The target is a NAC domain-containing protein from Brassica.

Target sequence: MAHPRDLKFSPIDQNLVGYYLRNRVDTGKDGFITDIKLYEDEPWLLPHVKNDQFKENMWFYFVVRTRNLGSRPKRTVPGRGSSNGGTWTTSGVKKAITDRNNPKVVIGYKTELAYHKKVKGKPKGDTTGWCMTEYYFCKVRTMLSSKK

Starting minibinder sequence: QLYYDFFIDANGNARIRLWKEDGSPLADFEPQPREEGEDPFLLHRRLMRRSRRYLRENEPGYQSRYDDEAEEEEDRRRRQ

All structures and binding outcomes described here are computed predictions, not measurements.

Problem: Would the binder substitution Glu59Arg hurt the predicted grip on the target?

Solution: No, it improves predicted binding. The binder's loop residue Glu59 forms a salt bridge with target Arg5, whereas Arg59 finds no lasting partner. Meanwhile, a hydrogen bond to the backbone of target Asp6 passes from binder Leu2 to Gln1. These contacts do not readily explain the gain. This mutant becomes the parent sequence, the best design so far, on which further substitutions are made.

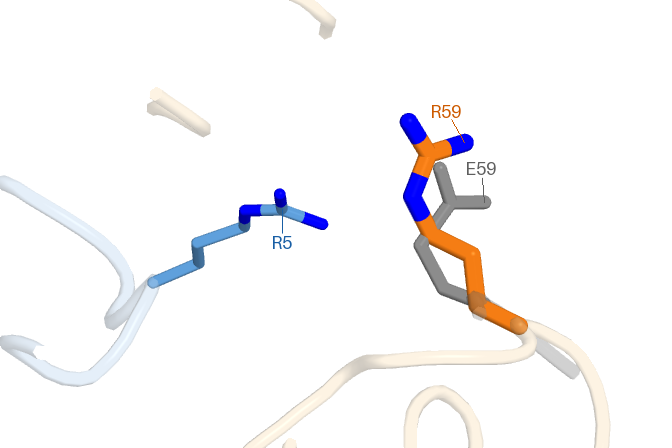
Binder Glu59Arg near target Arg5, with the old side chain gray, the new one orange and the target residue blue. Throughout, dashed lines are the polar contacts of just the one model drawn; the text counts only contacts that most of the models share.

Problem: What consequence do Trp19Tyr and Pro40Phe together have for predicted binding?

Solution: Modelled binding becomes stronger. On the binder's second strand, Tyr19 gives up the contact that tryptophan makes with target Ser10. In its first helix, Pro40 only grazes target Tyr19, while Phe40 nestles against target Tyr19, Tyr20, Gly31 and Phe32. Binder His44 also gains contact with target Gln53. A ring plausibly suits this aromatic patch, although neither substitution is tested alone. Both enter the parent sequence.

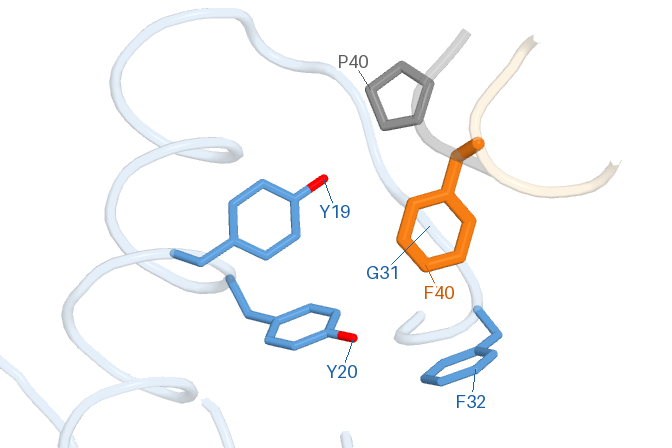
Binder Pro40Phe with target Tyr19, Tyr20, Gly31 and Phe32.

Problem: Does the Asp5Ala mutant retain, exceed or fall short of the predicted binding of the parent sequence?

Solution: It is predicted to fall far short. Asp5, on the binder's first strand, touches target Pro11 and hydrogen-bonds to target Asn15 and the Ile12 backbone. With alanine, the binder cannot be placed reliably on the target, probably because a methyl group cannot accept those hydrogen bonds. Asp5 stays.

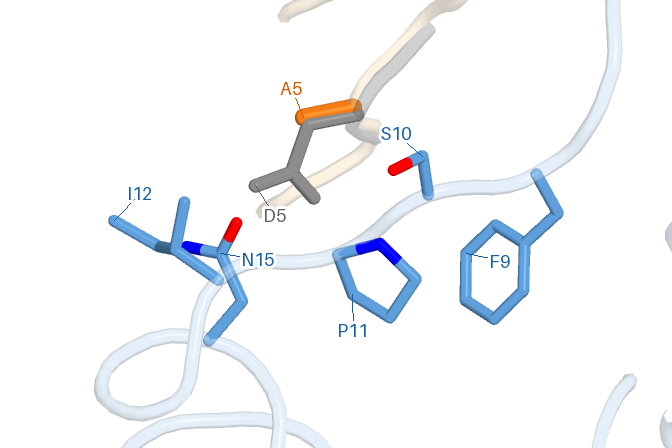
Binder Asp5Ala with target Pro11, Ile12 and Asn15.

Problem: Does combining Asp5Tyr with Arg65Asp hurt or help modelled binding?

Solution: It hurts predicted binding badly, and no trustworthy complex emerges. Tyrosine replaces the compact carboxylate that bonds to target Ile12 and Asn15. In a binder loop, Arg65Asp reverses the charge that pairs with target Asp52. Either could contribute, and neither is kept.

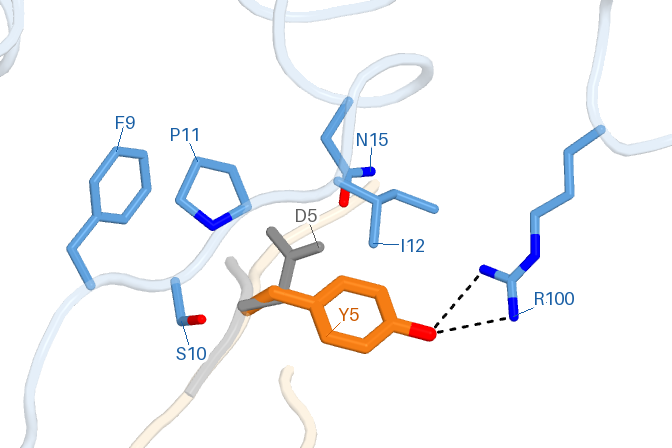
Binder Asp5Tyr with target Pro11, Ile12, Asn15 and Arg100.

Problem: Does Arg59Tyr improve predicted binding, or is it a liability?

Solution: It is a liability, with weaker binding expected. Neither arginine nor tyrosine at this binder loop position holds a steady contact with the target, so the contacts leave the difference unexplained. The parent sequence keeps Arg59.

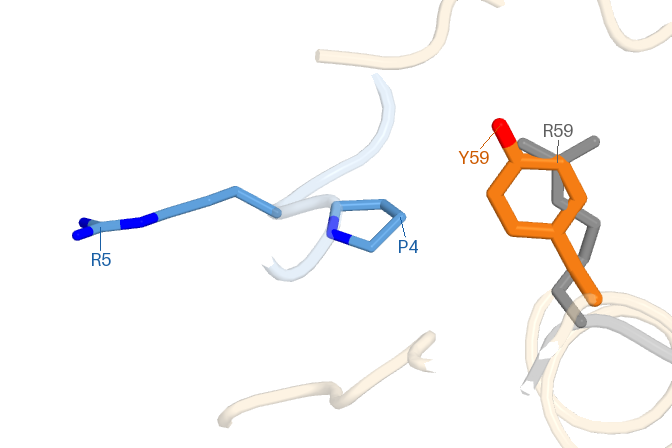
Binder Arg59Tyr near target Pro4 and Arg5.

Problem: Do Arg17Glu and Tyr62Trp together reduce predicted binding?

Solution: Yes, computed binding drops sharply. Locally, both look attractive. On the binder's second strand, Glu17 replaces a like-charge encounter with target Arg100 by a salt bridge and hydrogen-bonds to target Asn15. In a binder loop, Trp62 rests on target Arg5, which Tyr62 scarcely reaches.

However, binder Asp5 loses its bond to target Ile12 and its packing against Asn15, engaging target Tyr20 instead. Binder Ile8 leaves target Tyr19, and binder Tyr4 picks up target Phe32. This rearrangement of the first strand may cost more than the new contacts repay. The pair is dropped.

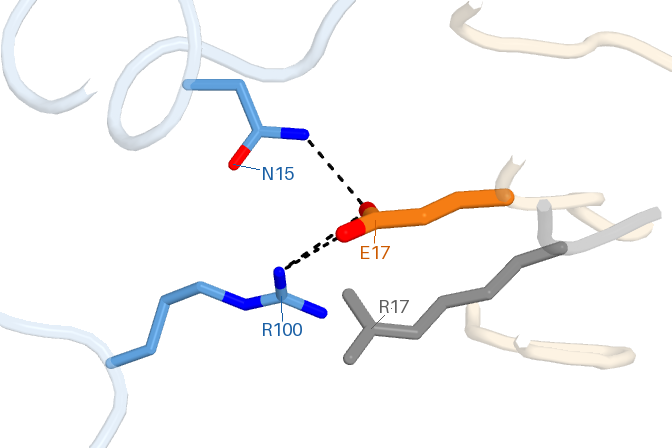
Binder Arg17Glu with target Asn15 and Arg100.

Problem: Would Phe7Tyr hurt the binder's modelled grip?

Solution: No, binding is predicted to hold about steady. Either ring at this first-strand position lies against target Asn15 and Tyr19, so the added hydroxyl appears to be accommodated without contributing much. The parent sequence keeps Phe7.

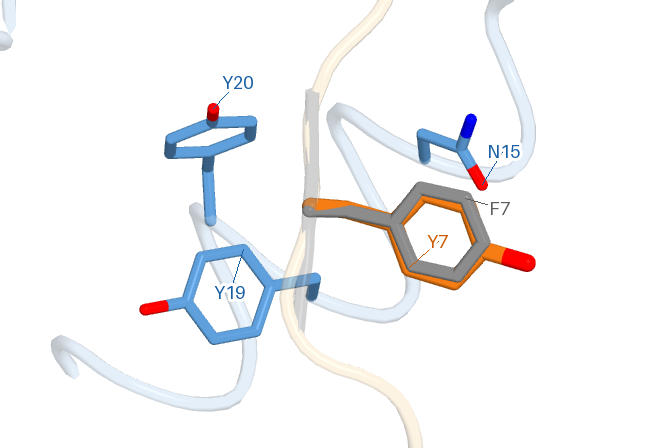
Binder Phe7Tyr with target Asn15, Tyr19 and Tyr20.

Problem: What happens to predicted binding with Tyr4Asp and Phe40Tyr?

Solution: Expected binding becomes much weaker, with no dependable placement of the binder. In the parent sequence, Tyr4 lies across target Leu7, Lys8 and Phe9, and its backbone pairs with target Lys8 and Ser10. Aspartate would bring charge to a largely nonpolar surface, while Tyr40 would add a hydroxyl to the aromatic patch around target Phe32. Their effects cannot be separated, and both are discarded.

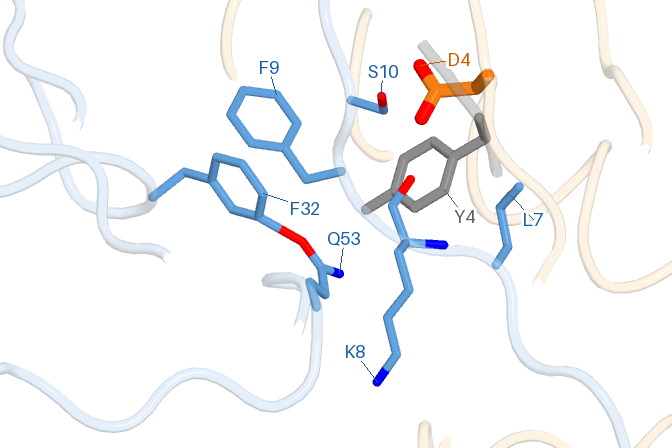
Binder Tyr4Asp with target Leu7, Lys8, Phe9, Ser10 and Gln53.

Problem: Does the Tyr4Phe mutant match, exceed or fall short of the parent sequence in predicted binding?

Solution: It roughly matches it in the prediction. Binder Phe4 preserves the packing against target Leu7, Lys8 and Phe9, along with the backbone pairing. It still touches target Gln53 but no longer hydrogen-bonds to it, which suggests that the hydroxyl is dispensable. With no clear gain, Tyr4 stays.

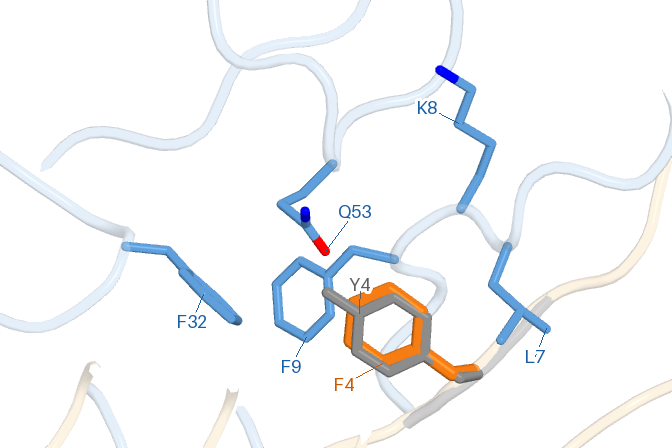
Binder Tyr4Phe with target Leu7, Lys8, Phe9 and Gln53.

Problem: Do Phe6Tyr and Gln63Ala together hurt or help computed binding?

Solution: They hurt predicted binding severely. On the binder's first strand, Tyr6 keeps the backbone hydrogen bond to target Tyr20 and adds contact with target Phe32. Yet binder Phe40 loses target Tyr19 and Tyr20, and binder Phe41 loses target Gly31. Binder loop position 63 only skims the target around Pro4 and Arg5 in either form. The new hydroxyl may crowd the aromatic cluster, though Gln63Ala cannot be cleared of blame. Neither is kept.

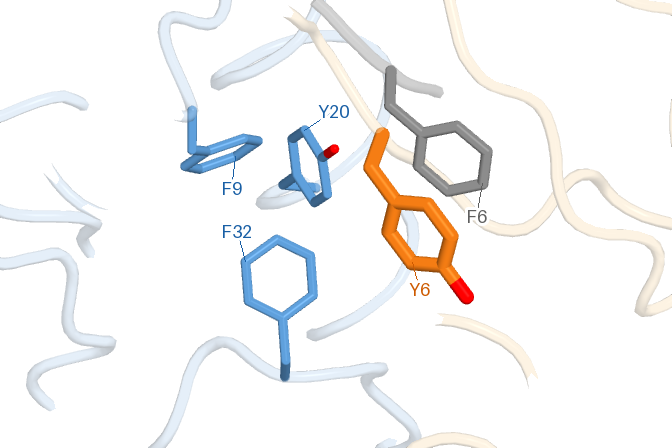
Binder Phe6Tyr with target Phe9, Tyr20 and Phe32.

Problem: Is Ser51Gly an improvement or a liability for predicted binding?

Solution: Neither; it is computed to be about neutral. Ser51, in the binder's first helix, merely brushes target Leu7, and glycine makes no persistent contact. There seems to be little to lose here. The parent sequence keeps Ser51.

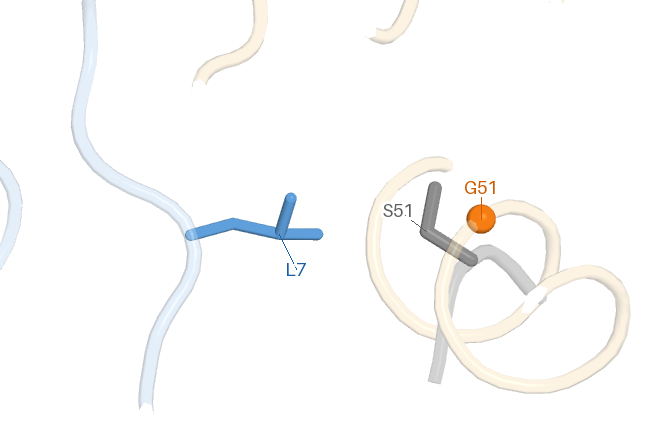
Binder Ser51Gly near target Leu7.

Problem: Does pairing Ile8Tyr with Phe41Leu reduce modelled binding?

Solution: Yes, predicted binding falls steeply, and the bound arrangement becomes uncertain. In the parent sequence, Ile8 on the first strand meets target Tyr19, while Phe41 in the helix covers target Gly31 and Phe32. Enlarging one side chain and shrinking the other could spoil the fit at either site. Both are discarded.

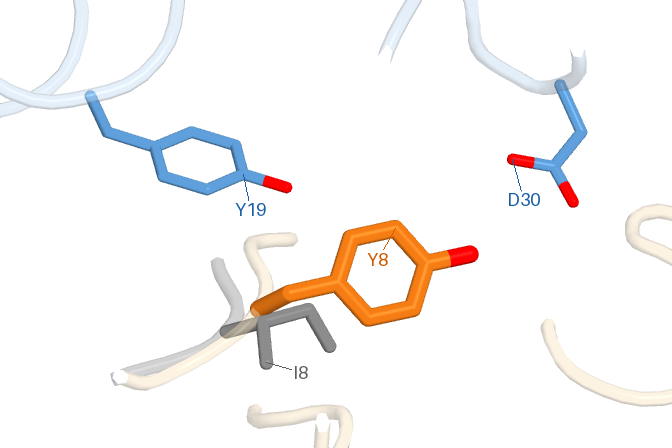
Binder Ile8Tyr with target Tyr19 and Asp30.

Problem: Would a mutant carrying Leu2Arg and Phe7Tyr have a poorer predicted grip?

Solution: No, binding is expected to stay about level. On the binder's first strand, Arg2 brings a positive charge close to target Arg5 but keeps the backbone hydrogen bond to target Lys8. Binder Tyr7 again contacts target Asn15 and Tyr19. Since Phe7Tyr alone is about neutral, position 2 seems tolerant too, perhaps because it works mainly through its backbone. The parent sequence is unchanged.

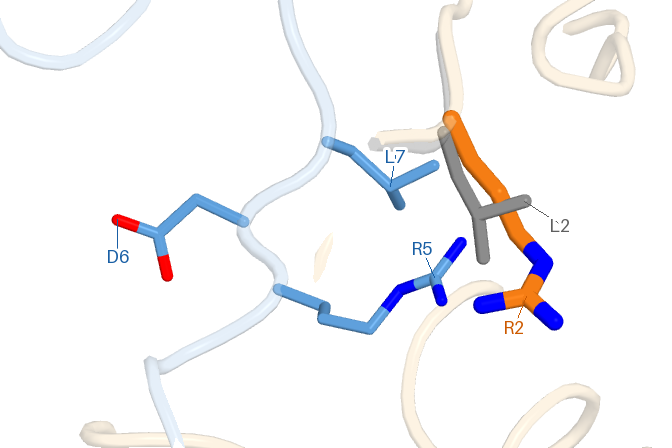
Binder Leu2Arg with target Arg5, Asp6 and Leu7.

Problem: What consequence does Ser51Asp have for modelled binding?

Solution: Predicted binding becomes far weaker. Binder Asp51 loses serine's faint touch on target Leu7, which binder Leu2 now contacts. Farther along the helix, binder Phe40 loses target Gly31, and binder Phe41 loses both Gly31 and Phe32. Because glycine is tolerated, the likely trouble is the added carboxylate, which may sit poorly near a nonpolar surface and shift the helix. Ser51 stays.

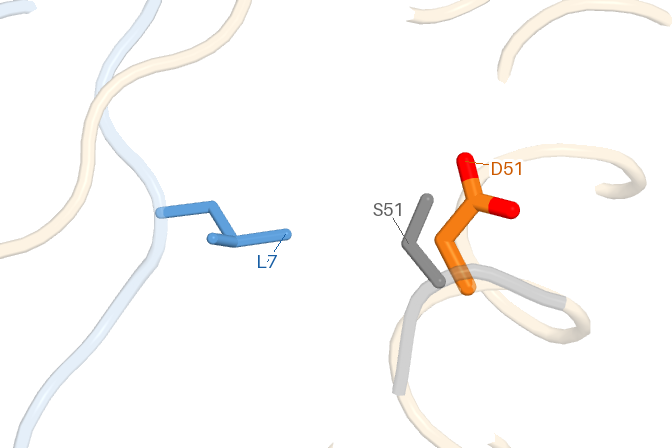
Binder Ser51Asp near target Leu7.

Problem: With Asp5Phe and Ile8Val, does the mutant retain, exceed or fall short of the predicted binding of the parent sequence?

Solution: It falls far short in the prediction, yielding no convincing complex. Binder Phe5 cannot supply aspartate's hydrogen bonds to target Ile12 and Asn15, and Val8 shortens the side chain facing target Tyr19. Valine's share is unknown, but every mutant lacking Asp5 fares badly, consistent with a need for its carboxylate. The pair is dropped.

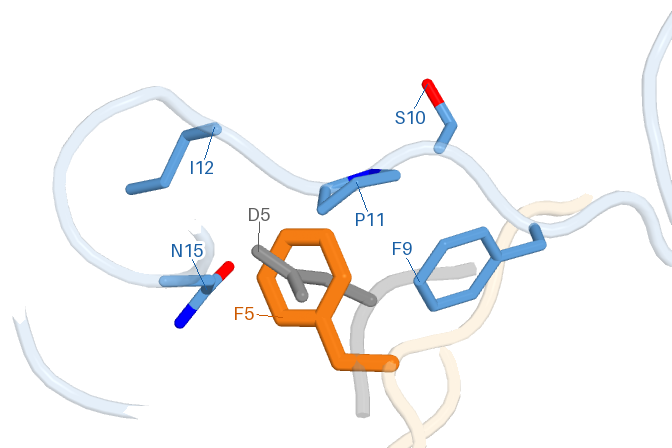
Binder Asp5Phe with target Pro11, Ile12 and Asn15.

Problem: Do Tyr3Phe and Arg65Gln hurt or help predicted binding?

Solution: Neither; modelled binding is about the same. On the binder's first strand, Phe3 lies against target Lys8, Ser10 and Lys55 just as tyrosine does. Binder Gln65 trades arginine's salt bridge with target Asp52 for contact with target His3 and a hydrogen bond to target Asp6. The bridge therefore appears replaceable, at least in this combination. Neither substitution is carried forward.

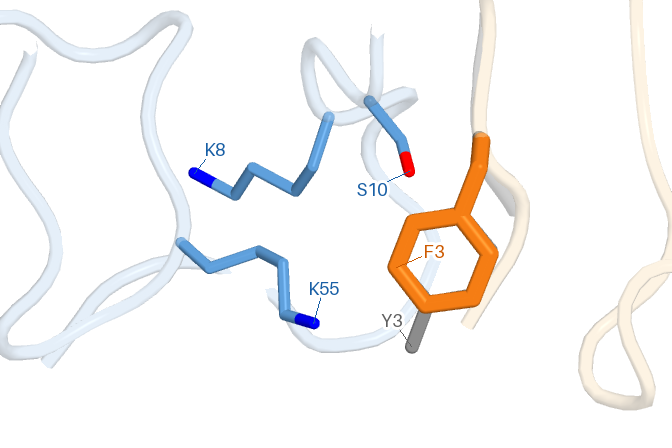
Binder Tyr3Phe with target Lys8, Ser10 and Lys55.

Problem: Does Tyr3Pro with Arg17Ile improve computed binding, or is the pair a liability?

Solution: It is predicted to be a serious liability. Binder Pro3 hardly reaches target Lys8 and Ser10 and loses Lys55, while binder Gln1 loses its bond to the target Asp6 backbone. Binder Ile17 removes the like charge near target Arg100 but makes no stable contact. Proline lacks both a broad face and a backbone NH, so it plausibly disrupts the strand, although its effect is not isolated. Both are discarded.

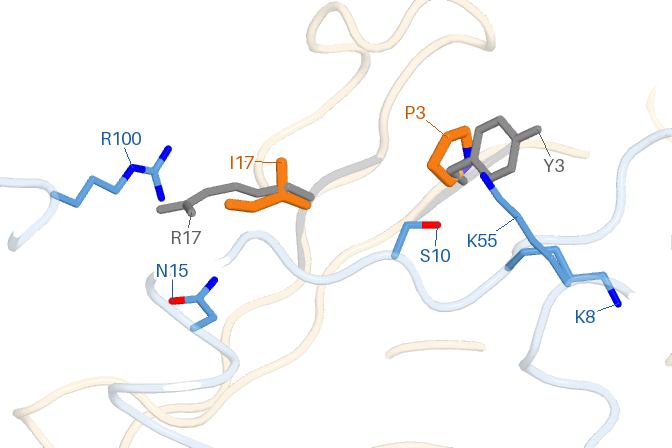
Binder Tyr3Pro and Arg17Ile with target Lys8, Ser10, Asn15, Lys55 and Arg100.

Problem: Does Met48Leu reduce predicted binding?

Solution: No, modelled binding holds. In the binder's helix, Leu48 keeps methionine's contact with target Leu7 and also reaches target Gln53, whose hydrogen bond passes from binder Tyr4 to Tyr66. Binder Phe40 and Phe41 lose target Gly31 without an evident net cost. Either nonpolar side chain seems adequate, and Met48 stays.

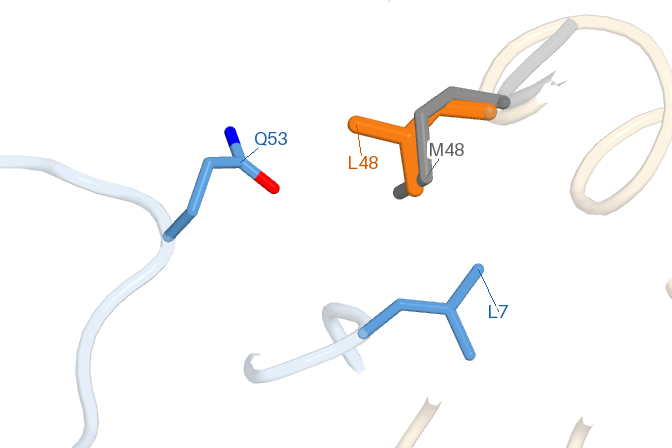
Binder Met48Leu with target Leu7 and Gln53.

Problem: Would Phe6His and Leu55Met together hurt the predicted grip?

Solution: Yes, they greatly weaken computed binding. Binder His6 keeps the backbone bond to target Tyr20, and Met55 in the helix still touches target Leu7. Elsewhere, binder Phe40 leaves target Gly31 and Phe32 and gains Asn23, while binder Phe41 also loses target Phe32. A more polar ring at position 6 may unsettle the aromatic cluster, echoing the mutant containing Phe6Tyr, but Leu55Met could contribute. Neither is kept.

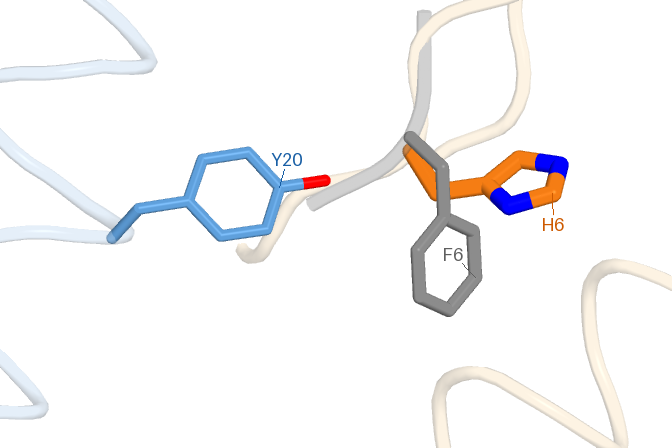
Binder Phe6His near target Tyr20.

The best design overall carries Trp19Tyr, Pro40Phe and Glu59Arg. It is predicted to bind far better than the starting design, and its interface is modelled with confidence.

Final sequence: QLYYDFFIDANGNARIRLYKEDGSPLADFEPQPREEGEDFFLLHRRLMRRSRRYLRENRPGYQSRYDDEAEEEEDRRRRQ

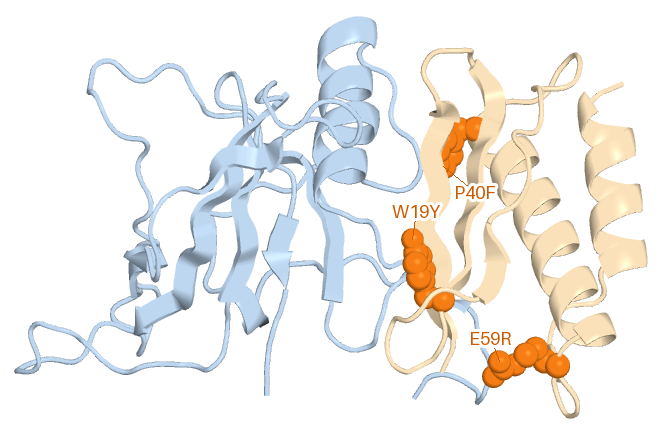
The final complex, with the target pale blue, the binder pale orange and the side chains that differ from the start as orange spheres.

What, then, does this target want from a binder? The predictions favor a first strand whose backbone pairs with target Lys8 and Ser10. Binder positions 3, 4 and 7 carry rings, with either phenylalanine or tyrosine serving, and binder Ile8 meets target Tyr19. The clearest preference is for aspartate at position 5, hydrogen-bonded to target Asn15 and the Ile12 backbone.

From the helix, the predictions favor phenylalanines at positions 40 and 41 over the patch formed by target Tyr19, Tyr20, Gly31 and Phe32, although that evidence comes from paired substitutions. Nonpolar side chains at binder positions 48 and 55 cover target Leu7. Arginine is preferred at binder position 59, for reasons the contacts do not reveal.

The predictions argue against replacing binder Asp5 or putting aspartate at position 51. Less directly, they warn against proline at position 3, aspartate at position 4 and more polar rings at position 6. They also suggest that a new salt bridge is a poor bargain when it comes with a disturbed strand.